The starting design is a nanobody with this sequence: QVQLQESGGGLVQPGGSLRLSCTASESNPRIFENGWYRQISGKERELVARILILSGSIDYSDSVKGRFTITRDNTKNTVYLQMNSLKRGDTAVYYCNAWIYYSGRFREIWGQGTQVTVSS

Its target is a PRC-barrel domain-containing protein from Ilumatobacter: MSEHLPHSTSYRGHDVVDPTHRLIGTISDVVFDDHGDPQWAVVDLGLLRSSHYLPVASGYMTESGEFVVPFDKKVVKSAPKVERNHVVDATVSRELERHYELT

Folding the sequences together gives this model.
């Protein structure tokens, strides 16, 4: 079984694309879990002037520096919006997991 | 282990139709993307059709648009490829794949392939 490897340790500044390489947004920040591993990416949706979370584990970095996820822009845009402090408490985490059907 | 199993391939005349199926065996993984790819003899594997599960967005390669239709039965974790107006150039091994979330990890899995032969 093949997995998409490697995951980049640097995410900021990379474009997020769907599997047809259509632009979703750009990663501006990463939220880490209690073990220090990347958990949520903060994605700026450009002209929409909004930022939304997506799960880092769902994607992979290509050699050209694109972060490919199995979602289109519509799914990411409808995820809970990023608050000013980029805090992902238990309530936000549950909403995100429900939104992306990770539970 | 999650495995994908294709079926429905075979021999058909030009202009004919086939319906391919791909079912995830065992377990009930959360599937986020299904794809059909094909490998024409002597060439690299190429995308035929893709469906993103959360949005329902579908993409087709230009060579099959209007002739092939991807559909999915979420209750059976089964994806289909309806192939109409088949041409000799559609002869290939067809593979399904999936992006899944299973045991806390996302991963891509592939079927073993099913042969489609278009010949008179």
């Amino acid at each position: 079984m093949s997995e998409h490897l490697p995951h980049s340790t640097s995410y900021r500044g990379h474009d997020v694309v769907d599997p047809t390489h259509r632009l979703i947004g750009t990663i501006s920040d990463v939220v880490f879990d209690d073990h220090g591993d990347p958990q949520w990416a903060v994605v700026d949706l450009g002209l929409l002037r909004s930022s939304h979370y997506l799960p880092v584990a769902s994607g992979y970095m290509t050699e050209s520096g694109e972060f490919v996820v199995p979602f289109d822009k519509k799914v990411v845009k409808s995820a809970p919006k990023v608050e000013r402090n980029h805090v992902v408490d238990a309530t936000v985490s549950r909403e995100l997991e429900r939104h992306y059907e990770l539970t | 282990q999650v495995q994908l199993q294709e079926s429905g391939g075979g021999l058909v005349q030009p202009g004919g139709s086939l319906r391919l199926s791909c079912t995830a065996s065992e377990s009930n993984p959360r599937i986020f993307e299904n794809g059909w790819y094909r490998q024409i003899s002597g060439k690299e594997r190429e995308l035929v059709a893709r469906i993103l599960i959360l949005s329902g967005s579908i993409d087709y390669s230009d060579s099959v648009k209007g002739r092939f239709t991807i559909t999915r039965d979420n209750t059976k974790n089964t994806v289909y490829l309806q192939m109409n107006s088949l041409k000799r150039g559609d002869t290939a091994v067809y593979y399904c794949n999936a992006w899944i979330y299973y045991s806390g990890r996302f991963r891509e899995i592939w079927g073993q392939g099913t042969q489609v032969t278009v010949s008179s």

All structures and binding outcomes here are computed, and none comes from an assay. Numbering is sequential along each chain, not by an antibody scheme.

The binder uses all three of its binding loops. CDR1 and CDR2 together cover target Pro19, the Pro70–Asp72 loop and the region around Tyr100, while CDR3 rests against target Ala57, Ser58, Tyr60 and Leu102. Each mutant is built on and compared with the baseline, the best design so far.

## Mutant 1

Binder Phe106, in CDR3, lies against target Ala57, Ser58 and Leu102. What verdict would you give Phe106→Leu?

Prediction: Unfavourable; binding drops sharply. No reliable pose emerges. Leucine is still hydrophobic, but may cover this patch less well than a flat ring.

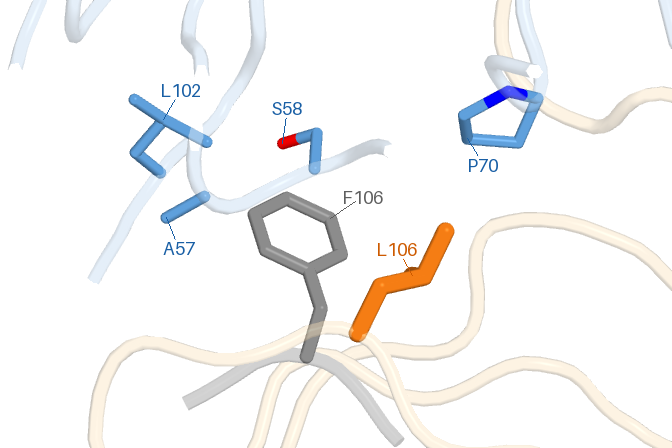
Phe106→Leu, with the old side chain gray, the new one orange, and target Ala57, Ser58, Pro70 and Leu102 blue. Dashes in these pictures mark polar contacts in a single prediction; the discussion ignores those that don't recur across predictions.

## Mutant 2

Binder Tyr101, also in CDR3, touches target Leu102. Should Tyr101→Ser bind worse than the baseline?

Prediction: Yes, far worse. The binder cannot be placed with confidence, perhaps because serine is too short to reach Leu102.

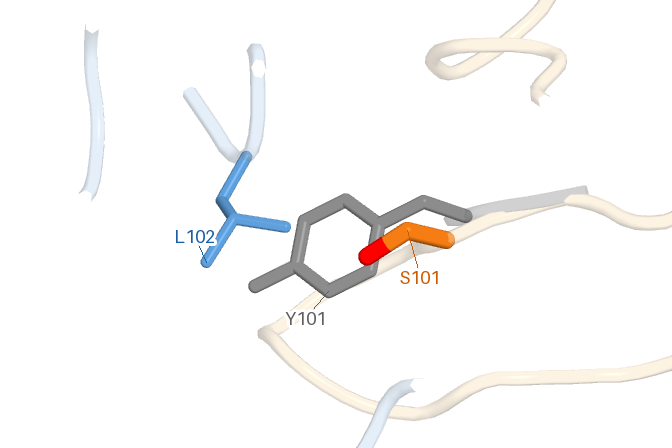
Tyr101→Ser beside target Leu102.

## Mutant 3

Both of those binder rings meet target Leu102. Does combining Tyr101→His with Phe106→Leu make a tighter or a looser binder?

Prediction: Much looser, with an uncertain pose. Leu106 is already costly alone, so histidine's effect is unknown.

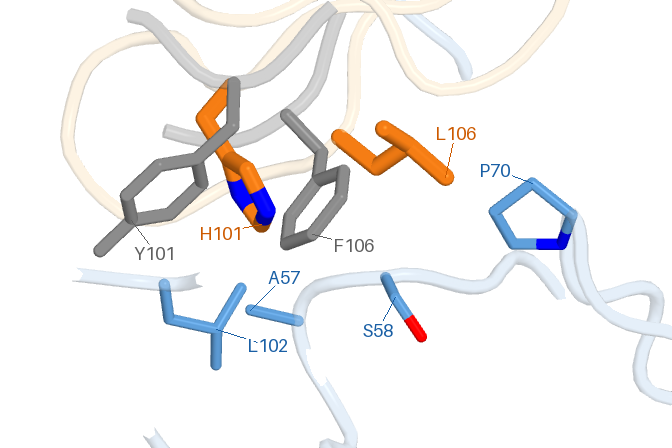
Tyr101→His and Phe106→Leu laid onto the baseline pose, near target Ala57, Ser58 and Leu102.

## Mutant 4

Binder Arg30, in CDR1, hydrogen-bonds to the backbone of target Glu101 and Thr103. What happens to binding with Arg30→Lys?

Prediction: It improves, and Lys30 joins the baseline. Lysine keeps the positive charge but only grazes Glu101, so the contacts do not explain the gain.

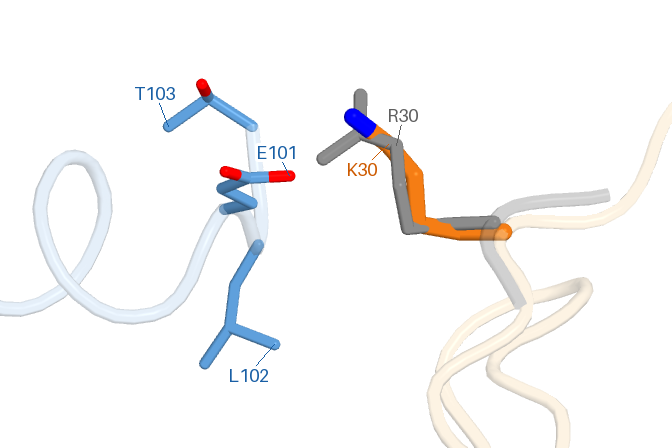
Arg30→Lys beside target Glu101, Leu102 and Thr103.

## Mutant 5

In CDR1, Lys30 brushes target Glu101, and Phe32 nestles against target Pro70, Phe71 and Leu102. Is binding preserved, improved or reduced following Lys30→His and Phe32→Val?

Prediction: Greatly reduced, with no dependable pose. Valine may underfill the hydrophobic patch, though either swap could be responsible.

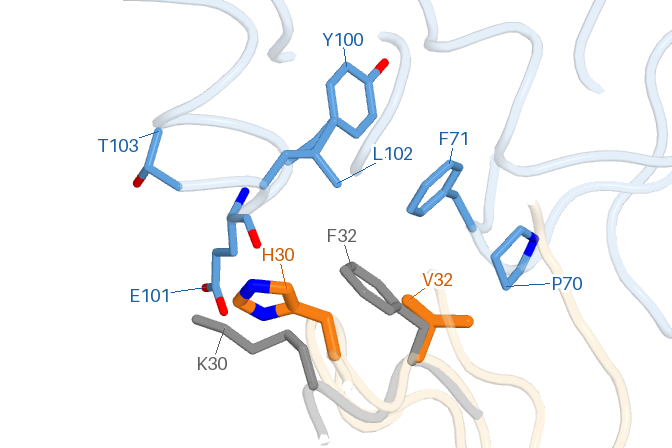
Lys30→His and Phe32→Val laid onto the baseline pose, near target Pro70, Phe71, Glu101 and Leu102.

## Mutant 6

Binder Ser55, in CDR2, hydrogen-bonds to target Asp72. Trp99, in CDR3, touches target Ser58, Tyr60 and Pro70 and hydrogen-bonds to the Ser58 backbone. Is binding better with Ser55→Arg and Trp99→Lys?

Prediction: No, much worse. The binder sits differently: Arg55 forms a salt bridge with target Glu101, and Lys99 bonds to the backbone of target Ala57. These contacts apparently cannot replace the old ones, but the swaps' separate effects are unknown.

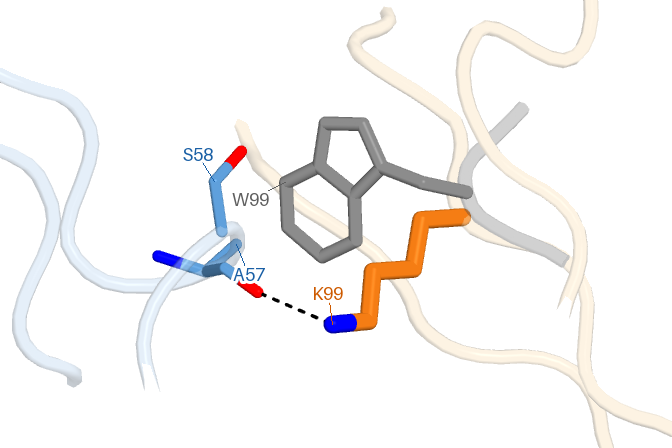
Trp99→Lys near target Ala57 and Ser58, with the old binder laid onto the new pose.

## Mutant 7

Binder Trp99 and Phe106 together cover target Ala57, Ser58, Tyr60, Pro70 and Leu102. What is your verdict on Trp99→Gln with Phe106→Gln?

Prediction: Unfavourable; binding falls steeply, and no clear pose remains. Trading both rings for polar amides probably removes too much hydrophobic surface.

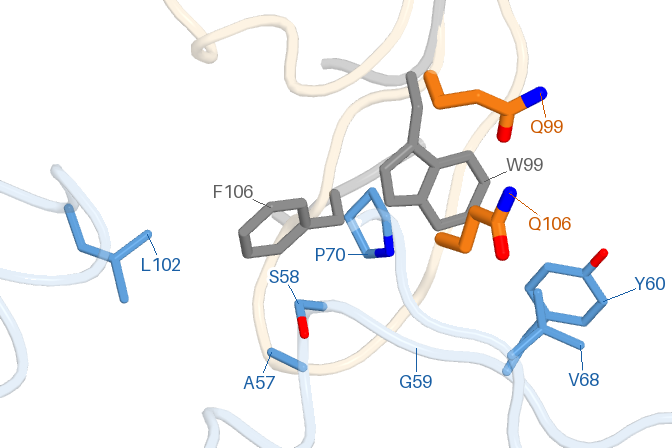
Trp99→Gln and Phe106→Gln laid onto the baseline pose, near target Ser58, Tyr60, Pro70 and Leu102.

## Mutant 8

Binder Lys30 still skims target Glu101, while Phe32 meets target Pro70, Phe71 and Leu102. Should Lys30→Arg with Phe32→Lys bind worse than the baseline?

Prediction: Yes, far worse. Arg30 bonds to the target backbone at Thr103, and Lys32 does so at Tyr100 and Glu101 while touching Pro70. The pose shifts, costing binder Trp99 its Ser58 hydrogen bond and Pro70 contact. Losing the ring likely adds to the cost of restoring arginine.

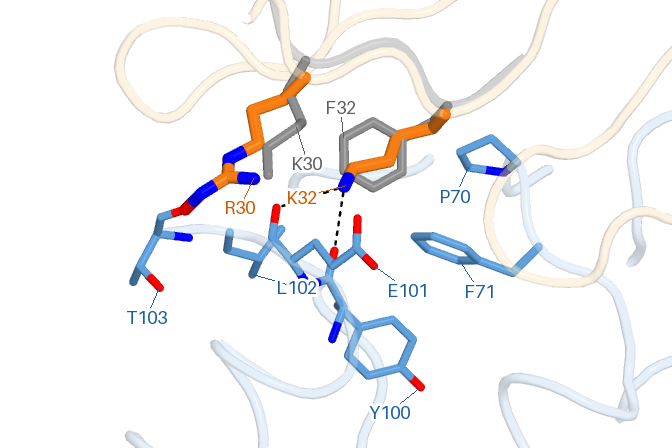
Lys30→Arg and Phe32→Lys near target Pro70, Tyr100, Glu101 and Thr103.

## Mutant 9

Binder Phe106 rests on target Ala57, Ser58 and Leu102. Is the Phe106→Trp mutant tighter or looser than the baseline?

Prediction: Far looser, without a trustworthy pose. Smaller leucine and larger tryptophan both lose, suggesting that this patch selects for shape.

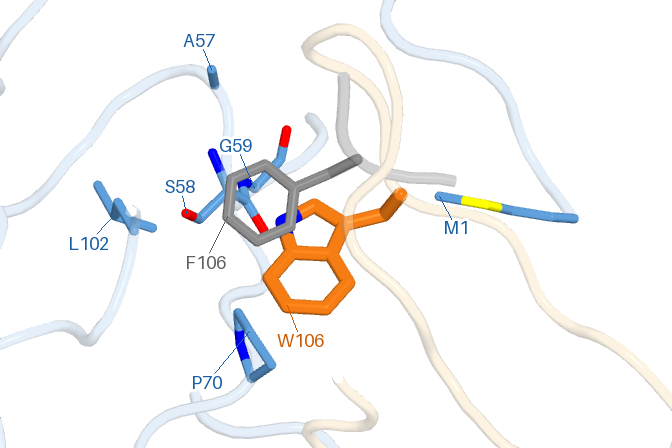
Phe106→Trp near target Ala57, Ser58, Pro70 and Leu102.

## Mutant 10

In CDR2, Ser55 bonds to target Asp72, while Asp59 touches target Thr20 and forms a salt bridge with Arg22. What happens with Ser55→Phe and Asp59→Asn?

Prediction: Binding gets much weaker, and the pose is unresolved. Phenylalanine lacks the hydroxyl and asparagine lacks the charge, and either loss could matter.

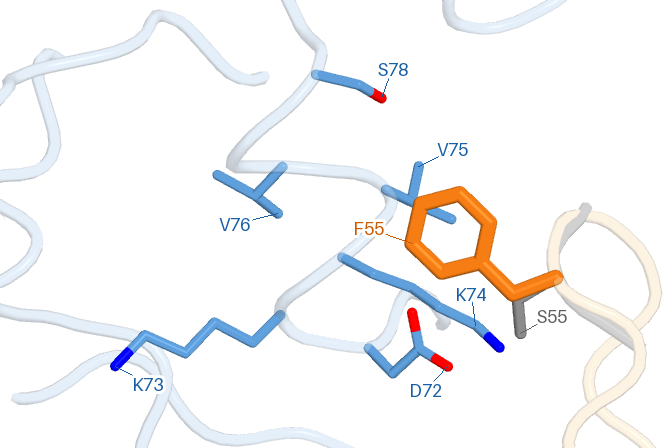
Ser55→Phe laid onto the baseline pose, near target Asp72, Lys74 and Val75.

## Mutant 11

Binder Leu52, in CDR2, sits against target Pro19, Phe71 and Asp72. Is binding preserved, improved or reduced following Leu52→Glu?

Prediction: Sharply reduced, with no convincing pose. Glutamate probably pays for burying a charge, especially beside acidic Asp72.

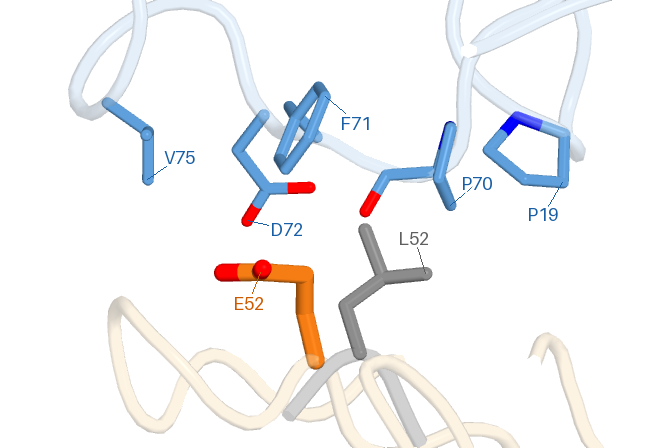
Leu52→Glu near target Pro19, Phe71 and Asp72.

## Mutant 12

Binder Tyr101 leans on target Leu102. Does the nanobody bind better with Tyr101→Arg?

Prediction: Yes, better, and Arg101 enters the baseline. It keeps Leu102, reaches target Ala57 and Ser58, and hydrogen-bonds to Ser58. Its long stem and polar tip plausibly suit this mixed surface. Elsewhere, binder Phe32, Leu52 and Arg105 pick up target Glu101, Pro70 and Met1 respectively, while binder Glu33 leaves Pro19 and Trp99 loses its Ser58 bond and Pro70 contact.

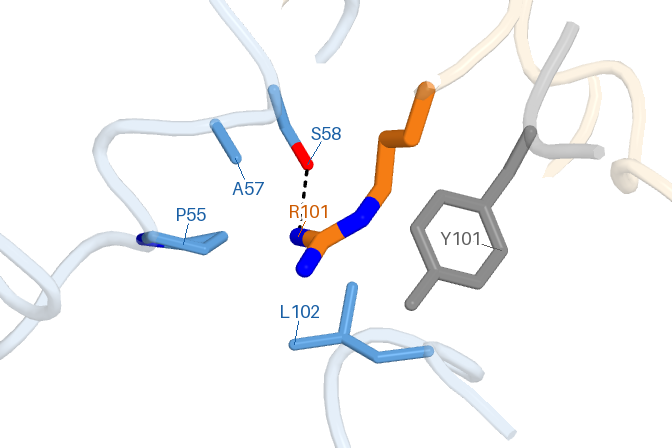
Tyr101→Arg near target Ala57, Ser58 and Leu102.

## Mutant 13

Binder Arg101 now spans target Ala57, Ser58 and Leu102. What verdict would you give Arg101→Ser?

Prediction: Unfavourable; binding goes far down. Serine holds only a hydrogen bond to the Ala57 backbone, and the newly gained contacts of binder Phe32 and Arg105 vanish. Serine has now lost to both tyrosine and arginine, so reach seems important.

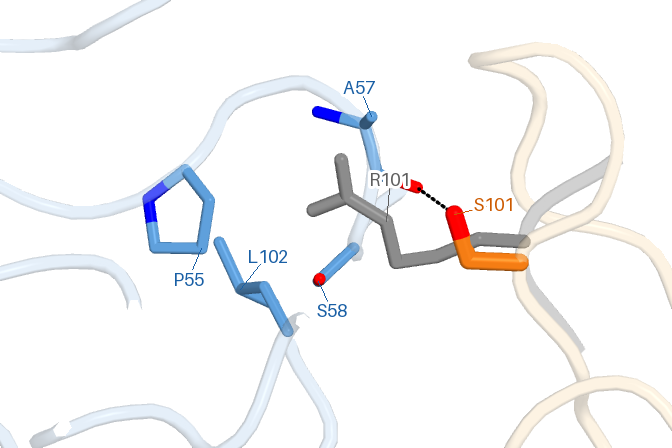
Arg101→Ser near target Ala57, Ser58 and Leu102.

## Mutant 14

Binder Arg50, in CDR2, lies against target Pro19. Should Arg50→Leu bind worse than the baseline?

Prediction: Yes, much worse, with no reliable placement. Hydrophobicity alone seems insufficient, even against a proline.

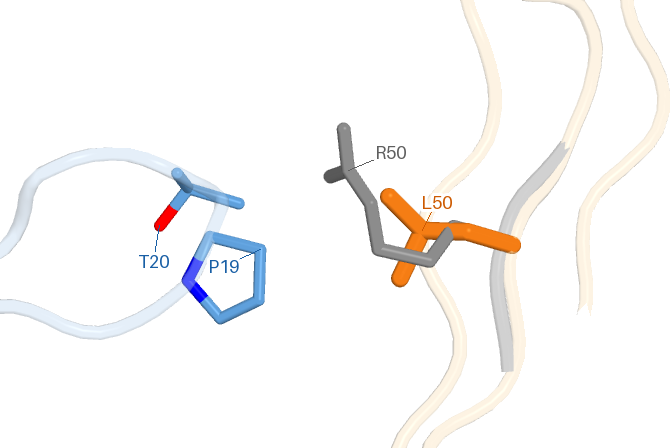
Arg50→Leu laid onto the baseline pose, near target Pro19 and Thr20.

## Mutant 15

At the same contact with target Pro19, does Arg50→Phe make the binder tighter or looser?

Prediction: Much looser, and the pose is uncertain. Rings often stack well on proline, but this site may need arginine's flexibility or polar tip.

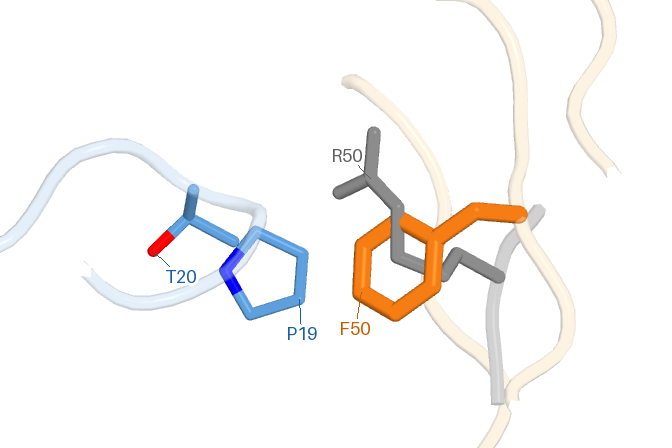
Arg50→Phe beside target Pro19 and Thr20.

## Mutant 16

Binder Arg50 remains against target Pro19. What happens if we go with Arg50→Val?

Prediction: Binding gets far weaker, again without a clear pose. Short, branched valine shares the other replacements' lack of charge and side-chain hydrogen bonding, a possible common cause.

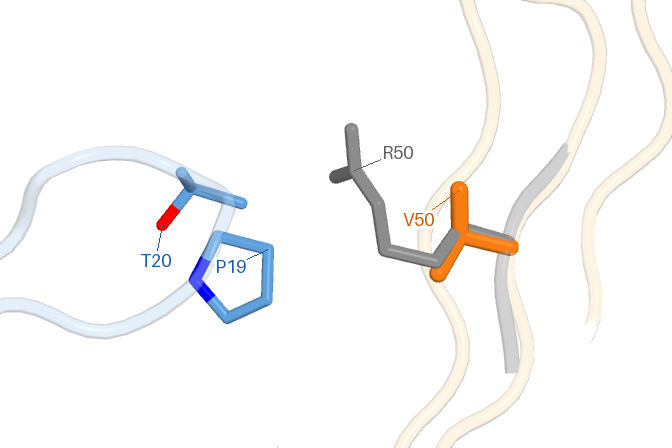
Arg50→Val laid onto the baseline pose, near target Pro19 and Thr20.

## Mutant 17

Binder Ser103 and Glu108, in CDR3, make no lasting contact with the target. Is binding preserved, improved or reduced following Ser103→Arg and Glu108→Ile?

Prediction: Improved, and both swaps are kept. Arg103 finds no steady partner, and Ile108 just brushes target Tyr60. Binder Glu33 regains target Pro19, and Arg50 bonds to the Pro19 backbone and touches Thr20. Meanwhile, binder Phe32 loses target Glu101 and Leu102, and Leu52 loses target Phe71. The benefit may be indirect and cannot be assigned to either swap.

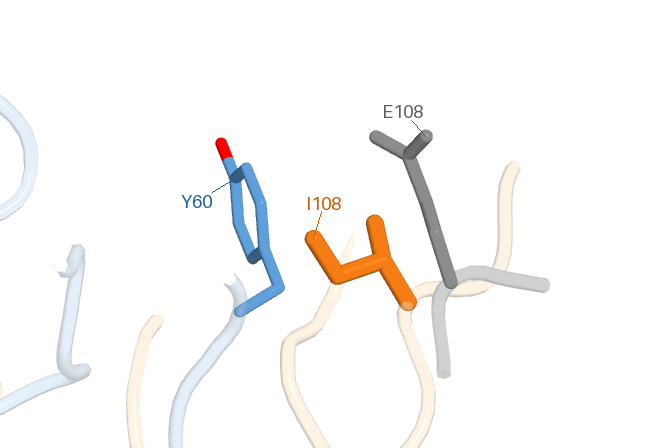
Glu108→Ile beside target Tyr60.

## The resulting design

Mutant 17 is the best overall, carrying Arg30→Lys, Tyr101→Arg, Ser103→Arg and Glu108→Ile. It is predicted to bind far better than the start, with a confidently modelled interface.

Its sequence is: QVQLQESGGGLVQPGGSLRLSCTASESNPKIFENGWYRQISGKERELVARILILSGSIDYSDSVKGRFTITRDNTKNTVYLQMNSLKRGDTAVYYCNAWIRYRGRFRIIWGQGTQVTVSS

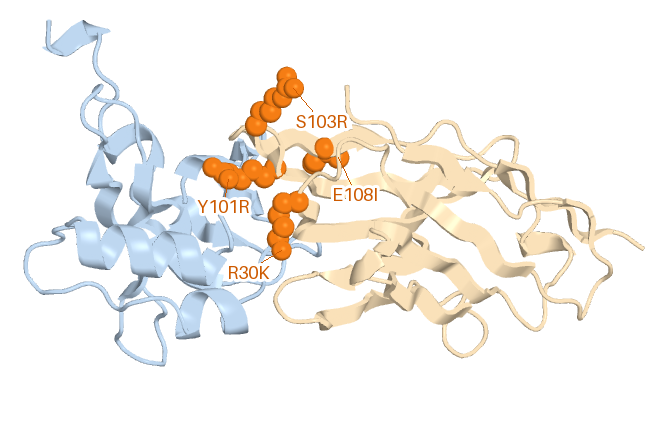
The final complex, with the target pale blue, the binder pale orange and the changed side chains as orange spheres.

The predictions favor a hydrophobic core to the interface: binder Phe32 on target Pro70 and Phe71, Leu52 on target Pro19, Trp99 on target Tyr60 and Val68–Pro70, and Phe106 on target Ala57, Ser58 and Leu102. Single swaps support Leu52 and Phe106, whereas Phe32 and Trp99 are tested only in double mutants. Binder Leu54 also covers target Phe71, Val75 and Tyr100, but is never varied.

Around that core, they favor long, basic binder side chains: in the final model, Lys30 pairs with target Glu101, while Arg50 and Arg101 bond to the target backbone at Pro19 and Leu102. Binder Ser55 and Asp59 appear worth keeping for target Asp72 and Arg22, and Arg103 with Ile108 is favored as a pair.

The predictions argue against resizing binder Phe106, putting an acid at 52, shortening 101 to serine, or making 50 hydrophobic.